Q: The target is the Phage-Barnase-EndoU-ColicinE5/D-RelE like nuclease 2 domain-containing protein.

Target sequence: MAGQIDLVVVTLEDPDYVIQGWDDEIIALKEYHPINSRETYLVVVYKNEENGFVITSFMTTKPDKIIKRGIIWKKLPEK

Starting nanobody, numbered sequentially: DVQLQASGGGSVQAGGSLRLSCVASQNISNFYVLGWYRQVPGSQRERVALIFRRLILYAGSVEGRFTISRDNAKNSIYLQMNNLKPEDSAVYYCRAHYGNAYWGQGTQVTVSS

Co-folded model of the target and the binder:
């Protein structure tokens, strides 16, 4: 299950945040704790269409600018 | 909490078709992720077909043969499985993500040669 491509899919299927992107884009964020690293998020940007695709993915330690775009969905702290 | 009930499994000959259904205990229109997974004994549960809002992704081994769909009025998720192969034999599980992830009970699909 775990691999580089699998991290993108894991972020899509179990995100911490889902954020409104530009136009029809959706941004999924998931926190990731690499060994000896600060809080780090994988950012996945995708076209929200049936025939859509992942546009790009990257890591960031500064998710706040992305989150401020507008939260569509946020994972609850307890269930 | 969301409860999911999967059904539609059974035995079929290779080349046949089955339609799996999964009914949620509440409205699914706002769920972020809906999907079908499968598992054979001794292996990890693998992704089959997933809906992320409107984006649909299939496992390569089922693309072109399986179709995931949803019916929000019936709070249901479906998996149409065509041209079934023996390697598709597995317990199939539906999953929905809304706040947390929720899993249905499995439904067995058995495809014989």
């Amino acid at each position: 299950m775990a691999g580089q491509i699998d991290l993108v899919v894991v972020t899509l299927e179990d995100p911490d945040y889902v954020i409104q992107g530009w136009d029809d884009e959706i941004i999924a964020l998931k926190e990731y704790h690499p060994i000896n690293s600060r809080e780090t998020y994988l950012v996945v940007v995708y076209k929200n269409e049936e025939n859509g695709f992942v546009i790009t993915s990257f890591m960031t330690t500064k998710p706040d600018k992305i989150i401020k775009r507008g939260i569509i969905w946020k994972k609850l702290p307890e269930k | 909490d969301v409860q999911l009930q999967a059904s539609g499994g059974g035995s079929v000959q290779a080349g046949g078709s089955l339609r799996l259904s999964c009914v949620a205990s509440q409205n699914i229109s706002n769920f972020y992720v809906l999907g079908w997974y499968r598992q054979v004994p001794g292996s990890q549960r693998e992704r089959v077909a997933l809906i992320f809002r409107r984006l649909i992704l299939y496992a390569g081994s089922v693309e072109g043969r399986f179709t995931i769909s949803r019916d929000n009025a019936k709070n249901s998720i479906y998996l149409q499985m065509n041209n079934l192969k023996p390697e598709d034999s597995a317990v199939y599980y539906c999953r929905a993500h809304y706040g947390n992830a929720y899993w249905g009970q499995g439904t067995q699909v058995t495809v014989s040669s």

A: The structures and binding effects discussed here, however plausible, are computed rather than measured.

Q: The first design is R to D at position 53, in CDR2, where the arginine only grazes the target's Y46, N48 and I72. Is it worth synthesizing for tighter binding?

A: No, it is predicted to bind worse than the starting nanobody, our baseline, and it has no reliable modelled placement. Aspartate may be unwelcome in a loop near the target's acidic E49 and E50.

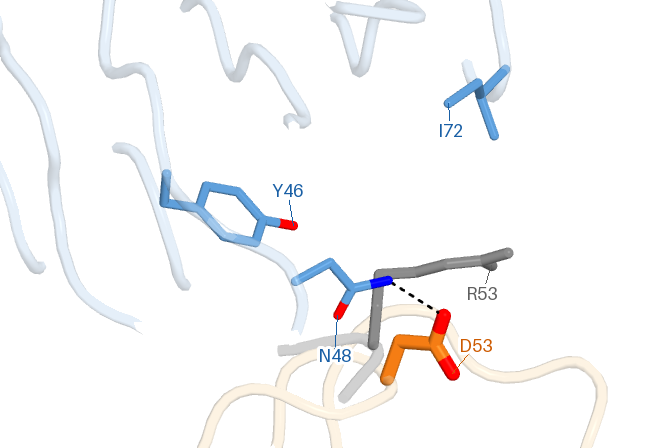
R to D at position 53, with the old side chain gray, the new one orange, and target Y46, N48 and I72 blue. The close-ups each come from a single predicted structure, whose polar contacts are dashed; the text follows the consensus of the predictions, so the two can differ.

Q: What is R to S at position 53, replacing that same lightly touching arginine, likely to do to binding?

A: Diminish it, according to the prediction, again without a clear binding arrangement. Serine is neutral, so added negative charge cannot explain both results. Arginine's positive charge or reach may matter more than its sparse contacts suggest.

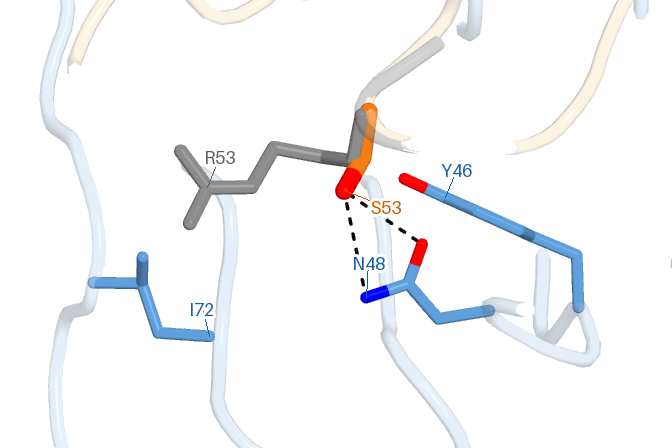
R to S at position 53, with target Y46, N48 and I72.

Q: In CDR3, H97 hydrogen-bonds to the target's D14 and rests against D14 and W73. How does H to N at position 97 compare with the baseline?

A: It is predicted to outperform it and becomes the new baseline. Asparagine keeps the bond to D14 and adds one to the backbone of target E13. A smaller polar side chain may fit this spot more comfortably than the ring.

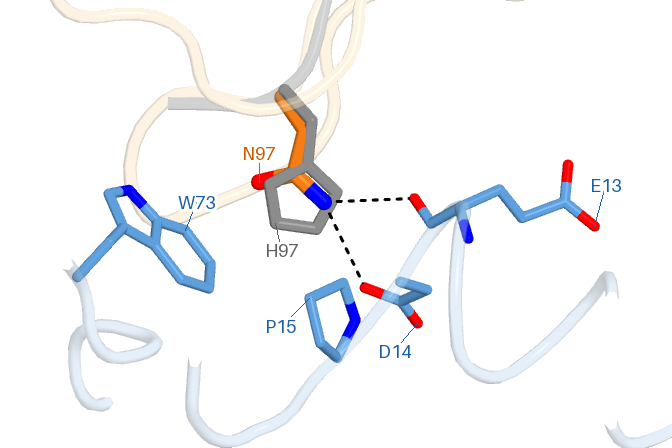
H to N at position 97, with target E13, D14, P15 and W73.

Q: In CDR2, R54 lies against the target's N48 and E49, and its backbone hydrogen-bonds to N48 and the backbone of E50. Is R to I at position 54 worth making?

A: No, predicted binding is far worse, and the nanobody cannot be placed with confidence. Isoleucine removes a positive charge beside acidic residues, and its branching near the backbone may disturb the loop's hydrogen bonds.

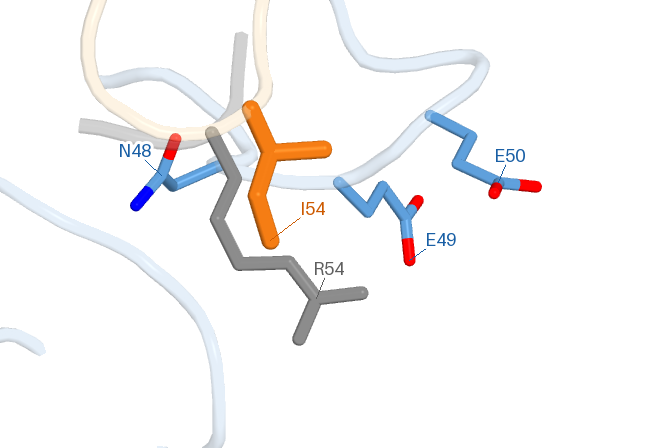
R to I at position 54, with target N48, E49 and E50.

Q: The binder's N97 hydrogen-bonds to target D14 and the E13 backbone. What should I expect from N to T at position 97?

A: Little change in predicted binding, so asparagine stays. Threonine gives up those bonds and leans on target W73, while the binder's R95 gains a salt bridge to E13. These contacts may compensate, suggesting that modest size matters more here than any particular bond.

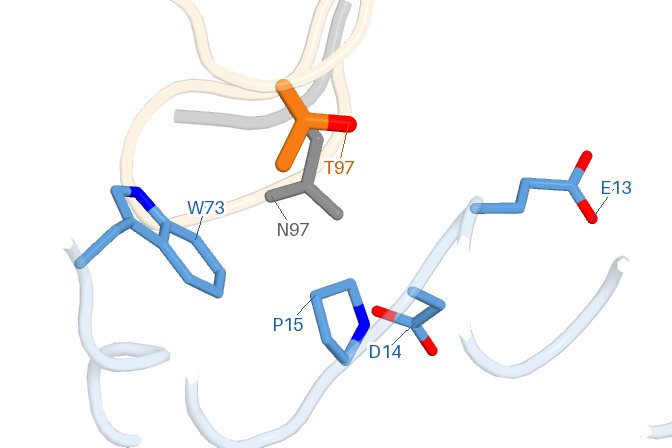
N to T at position 97, with target E13, D14, P15 and W73.

Q: Evaluate I to N at position 56, where the CDR2 isoleucine sits against the target's E50.

A: It is expected to underperform the baseline, and no dependable complex emerges. Isoleucine may cover the nonpolar stretch of the glutamate side chain, a job that suits polar asparagine poorly.

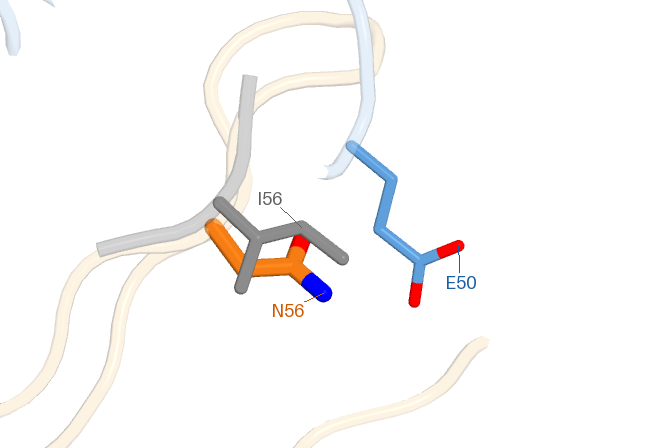
I to N at position 56, with target E50.

Q: F52 in CDR2 nestles against the target's L12, E13 and Y46. Would F to W at position 52 be worth synthesizing?

A: No, it is predicted to bind far worse, with its placement left uncertain. Tryptophan is still aromatic, but its larger ring system may not fit the space between the target's helix and Y46.

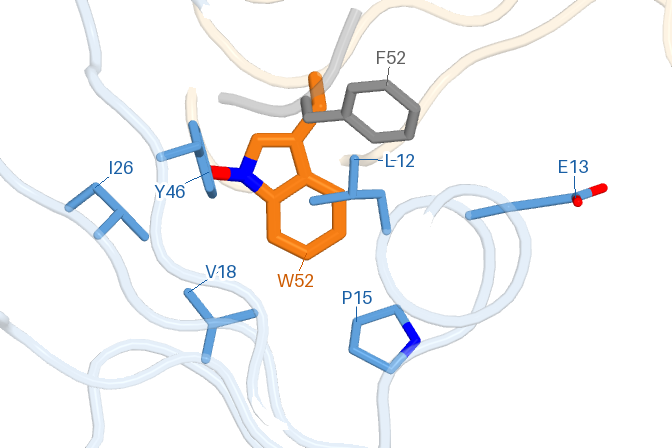
F to W at position 52, with target residues including L12, E13 and Y46.

Q: R95 in CDR3 hydrogen-bonds to the backbone of target E13. What is R to Y at position 95 likely to do?

A: It is expected to weaken binding. Tyrosine bonds to the same backbone, so the contacts do not explain the drop. Losing positive charge near the target's E13 and D14 is one possible cause.

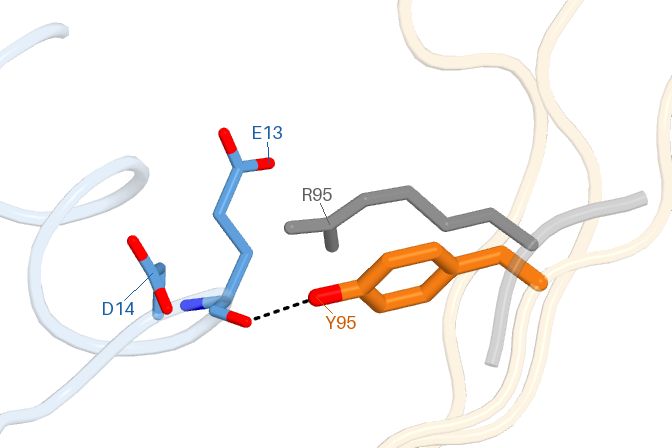
R to Y at position 95, with target E13 and D14.

Q: One design pairs V to A at position 33 with G to Q at position 99. V33 in CDR1 presses on target E13, while G99 in CDR3 skims target W73, K75 and L76. How does it compare?

A: It is predicted to outperform the baseline by a wide margin, and both mutations carry forward. A33 hardly reaches E13, while Q99 settles against L76 and forms a hydrogen bond with it, backbone to backbone. The binder's Y32 trades its hydrogen bond to target Y46 for one to the L12 backbone. The backbone of binder Y98 gains a bond to W73, and binder N97 loses its bond to target D14. Closer pairing of CDR3 with the target may explain the gain, but neither mutation can be credited alone.

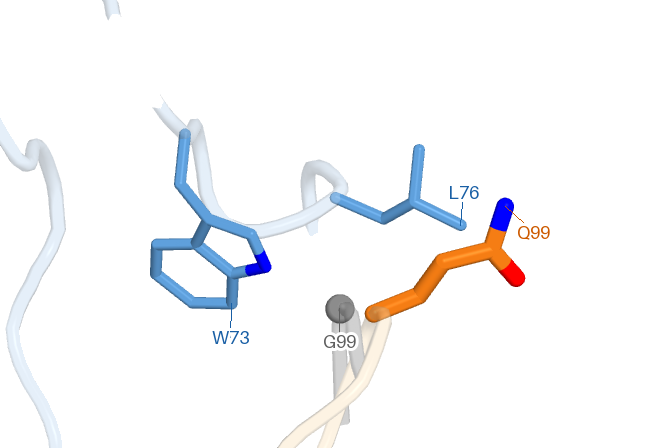
G to Q at position 99, with target W73 and L76.

Q: L55 in CDR2 fits against the target's Y46 and G52. Is L to A at position 55 worth making for tighter binding?

A: No, the modelled binding is worse. Alanine still meets Y46 but loses G52, and the binder's F52 loses contact with target E13. Elsewhere, binder Y32 regains its bond to Y46, binder L50 meets E13, and binder R95 forms a salt bridge with target D14. Apparently these do not make up for leucine's nonpolar bulk.

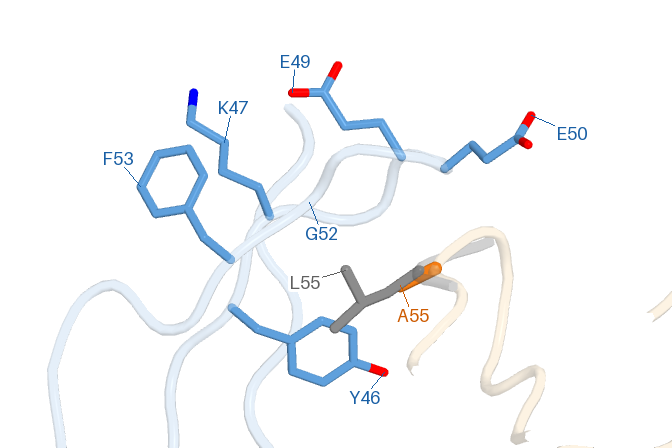
L to A at position 55, with target residues including Y46, G52 and F53.

Q: What might L to H at position 55 do together with N to Y at position 97? In the baseline, L55 contacts target Y46 and G52, while N97 bonds to the target's E13 backbone and touches W73.

A: They are predicted to diminish binding sharply, leaving no trustworthy arrangement to inspect. Histidine brings polarity to a nonpolar contact, and tyrosine puts a large ring where smaller residues fare better. Either or both could be responsible.

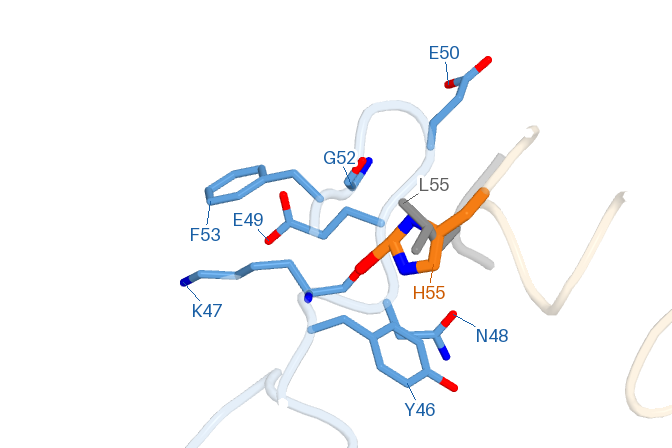
L to H at position 55, with target residues including Y46, G52 and F53.

Q: Evaluate R to K at position 54. The arginine rests on target N48 and E49, with backbone hydrogen bonds to N48 and E50.

A: It is expected to match the baseline, which keeps arginine. Lysine reproduces those contacts. Given the isoleucine result, the position seems to suit a long, flexible, positive side chain.

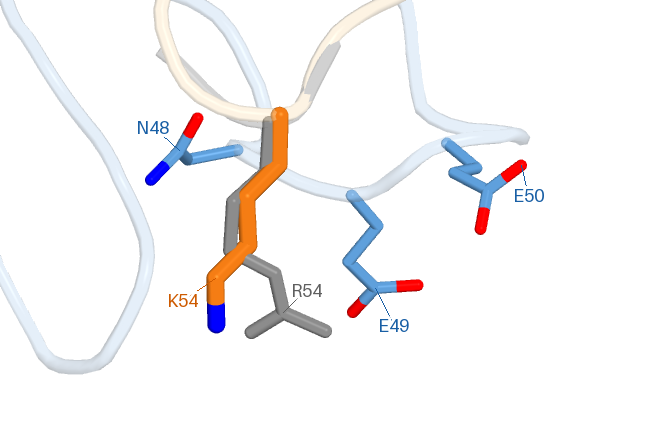
R to K at position 54, with target N48, E49 and E50.

Q: Should I synthesize F to R at position 52 combined with L to K at position 57? In CDR2, F52 now lies against target L12 and E13, and L57 just brushes L12.

A: No, predicted binding is far worse, with no convincing docked arrangement. Placing charges beside the nonpolar L12 may be costly even on an acidic surface, though the effects of the two mutations cannot be separated.

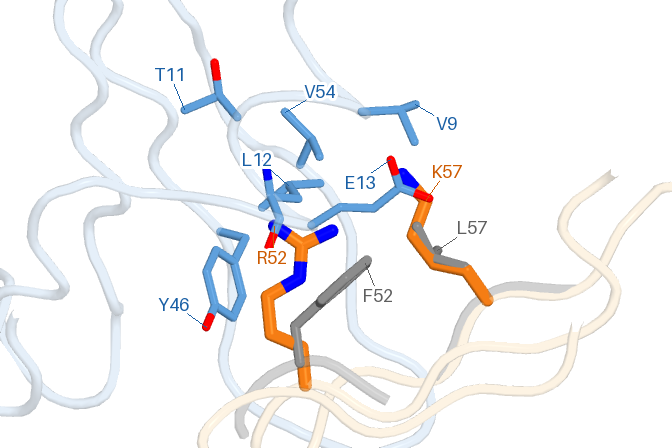
F to R at position 52 and L to K at position 57, laid onto the earlier design's pose, with target residues including L12, E13 and Y46.

Q: What is Y to K at position 32, plus L to V at position 55, likely to do? Y32 in CDR1 bonds to the target's L12 backbone and contacts L12, P15, V18 and W73. L55 meets target Y46 and G52.

A: The prediction is a large loss of binding, and the nanobody's position is unresolved. Lysine may bury a charge in a hydrophobic patch, and valine may lack leucine's reach. Which matters more is unclear.

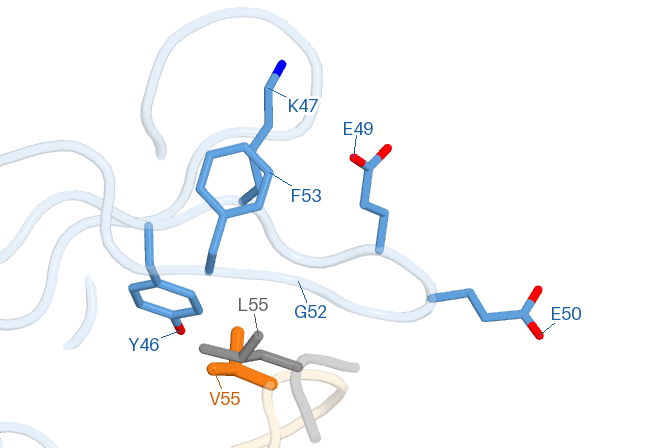
L to V at position 55, with target residues including Y46, G52 and F53.

Q: How does Y to T at position 32 compare on its own? It replaces that same tyrosine against target L12, P15, V18 and W73.

A: It is predicted to outperform the baseline and takes its place. Threonine keeps P15, V18 and W73 but releases L12. Binder A33 now rests on target E13, and framework R47 gains a salt bridge to target D6. Binder Y98 swaps its backbone bond to W73 for packing against it, while binder N97 loses its E13 bond and W73 contact. A compact, uncharged residue may let the whole interface settle more favorably.

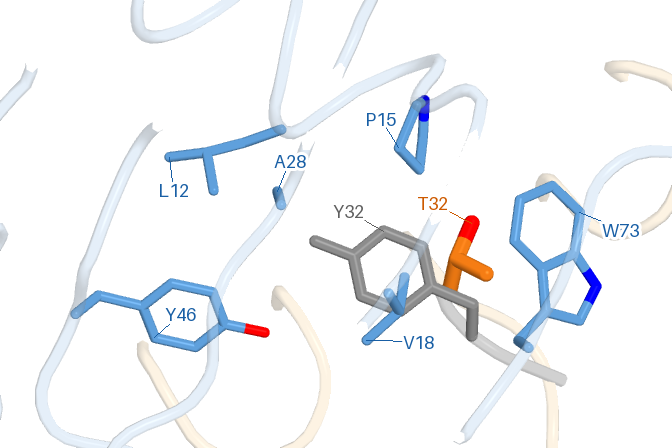
Y to T at position 32, with target residues including L12, P15, V18 and W73.

Q: On this baseline, is R to K at position 54 worth making? The arginine still touches target N48 and E49 and bonds through its backbone to N48 and E50.

A: Probably not, as predicted binding looks unchanged, so arginine stays. Lysine again preserves the contacts, presumably because it offers similar length and the same charge.

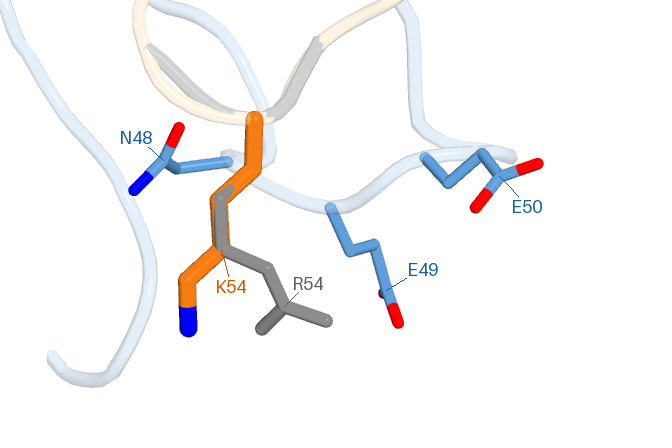
R to K at position 54, with target N48, E49 and E50.

Q: Which design is best overall?

A: The one combining Y to T at position 32, V to A at position 33, H to N at position 97 and G to Q at position 99. It is predicted to bind far better than the start, with a confidently modelled interface.

Its sequence: DVQLQASGGGSVQAGGSLRLSCVASQNISNFTALGWYRQVPGSQRERVALIFRRLILYAGSVEGRFTISRDNAKNSIYLQMNNLKPEDSAVYYCRANYQNAYWGQGTQVTVSS

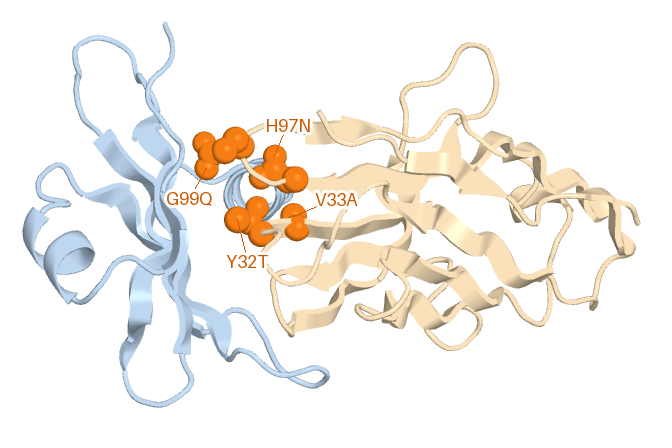
The whole final complex, with the target pale blue, the binder pale orange, and side chains that differ from the start as orange spheres.

Q: What does this target want from a binder?

A: The predictions favor positive and polar groups around the target's acidic helix. Binder R47 forms salt bridges with D6 and E13, while binder Y37 hydrogen-bonds to E13 and R95 to its backbone. Of these, only position 95 is varied, and arginine beats tyrosine.

In CDR2, they favor phenylalanine at 52 against target L12 and E13, leucine at 55 against Y46, G52 and F53, and isoleucine at 56 against E50. Arginine suits 53, which now meets target I26, and either arginine or lysine suits 54.

They also favor compact threonine at 32 against target P15, V18 and W73, and a small polar residue at 97. Alanine at 33 is favored jointly with glutamine at 99, which lies along target W73, K75 and L76 and bonds to the K74 and L76 backbones.

They disfavor removing positive charge at 53, 54 or 95, enlarging the ring at 52, shrinking 55 and making 56 polar. Charges at 32, 52 or 57 also look risky, though that evidence comes only from paired mutations.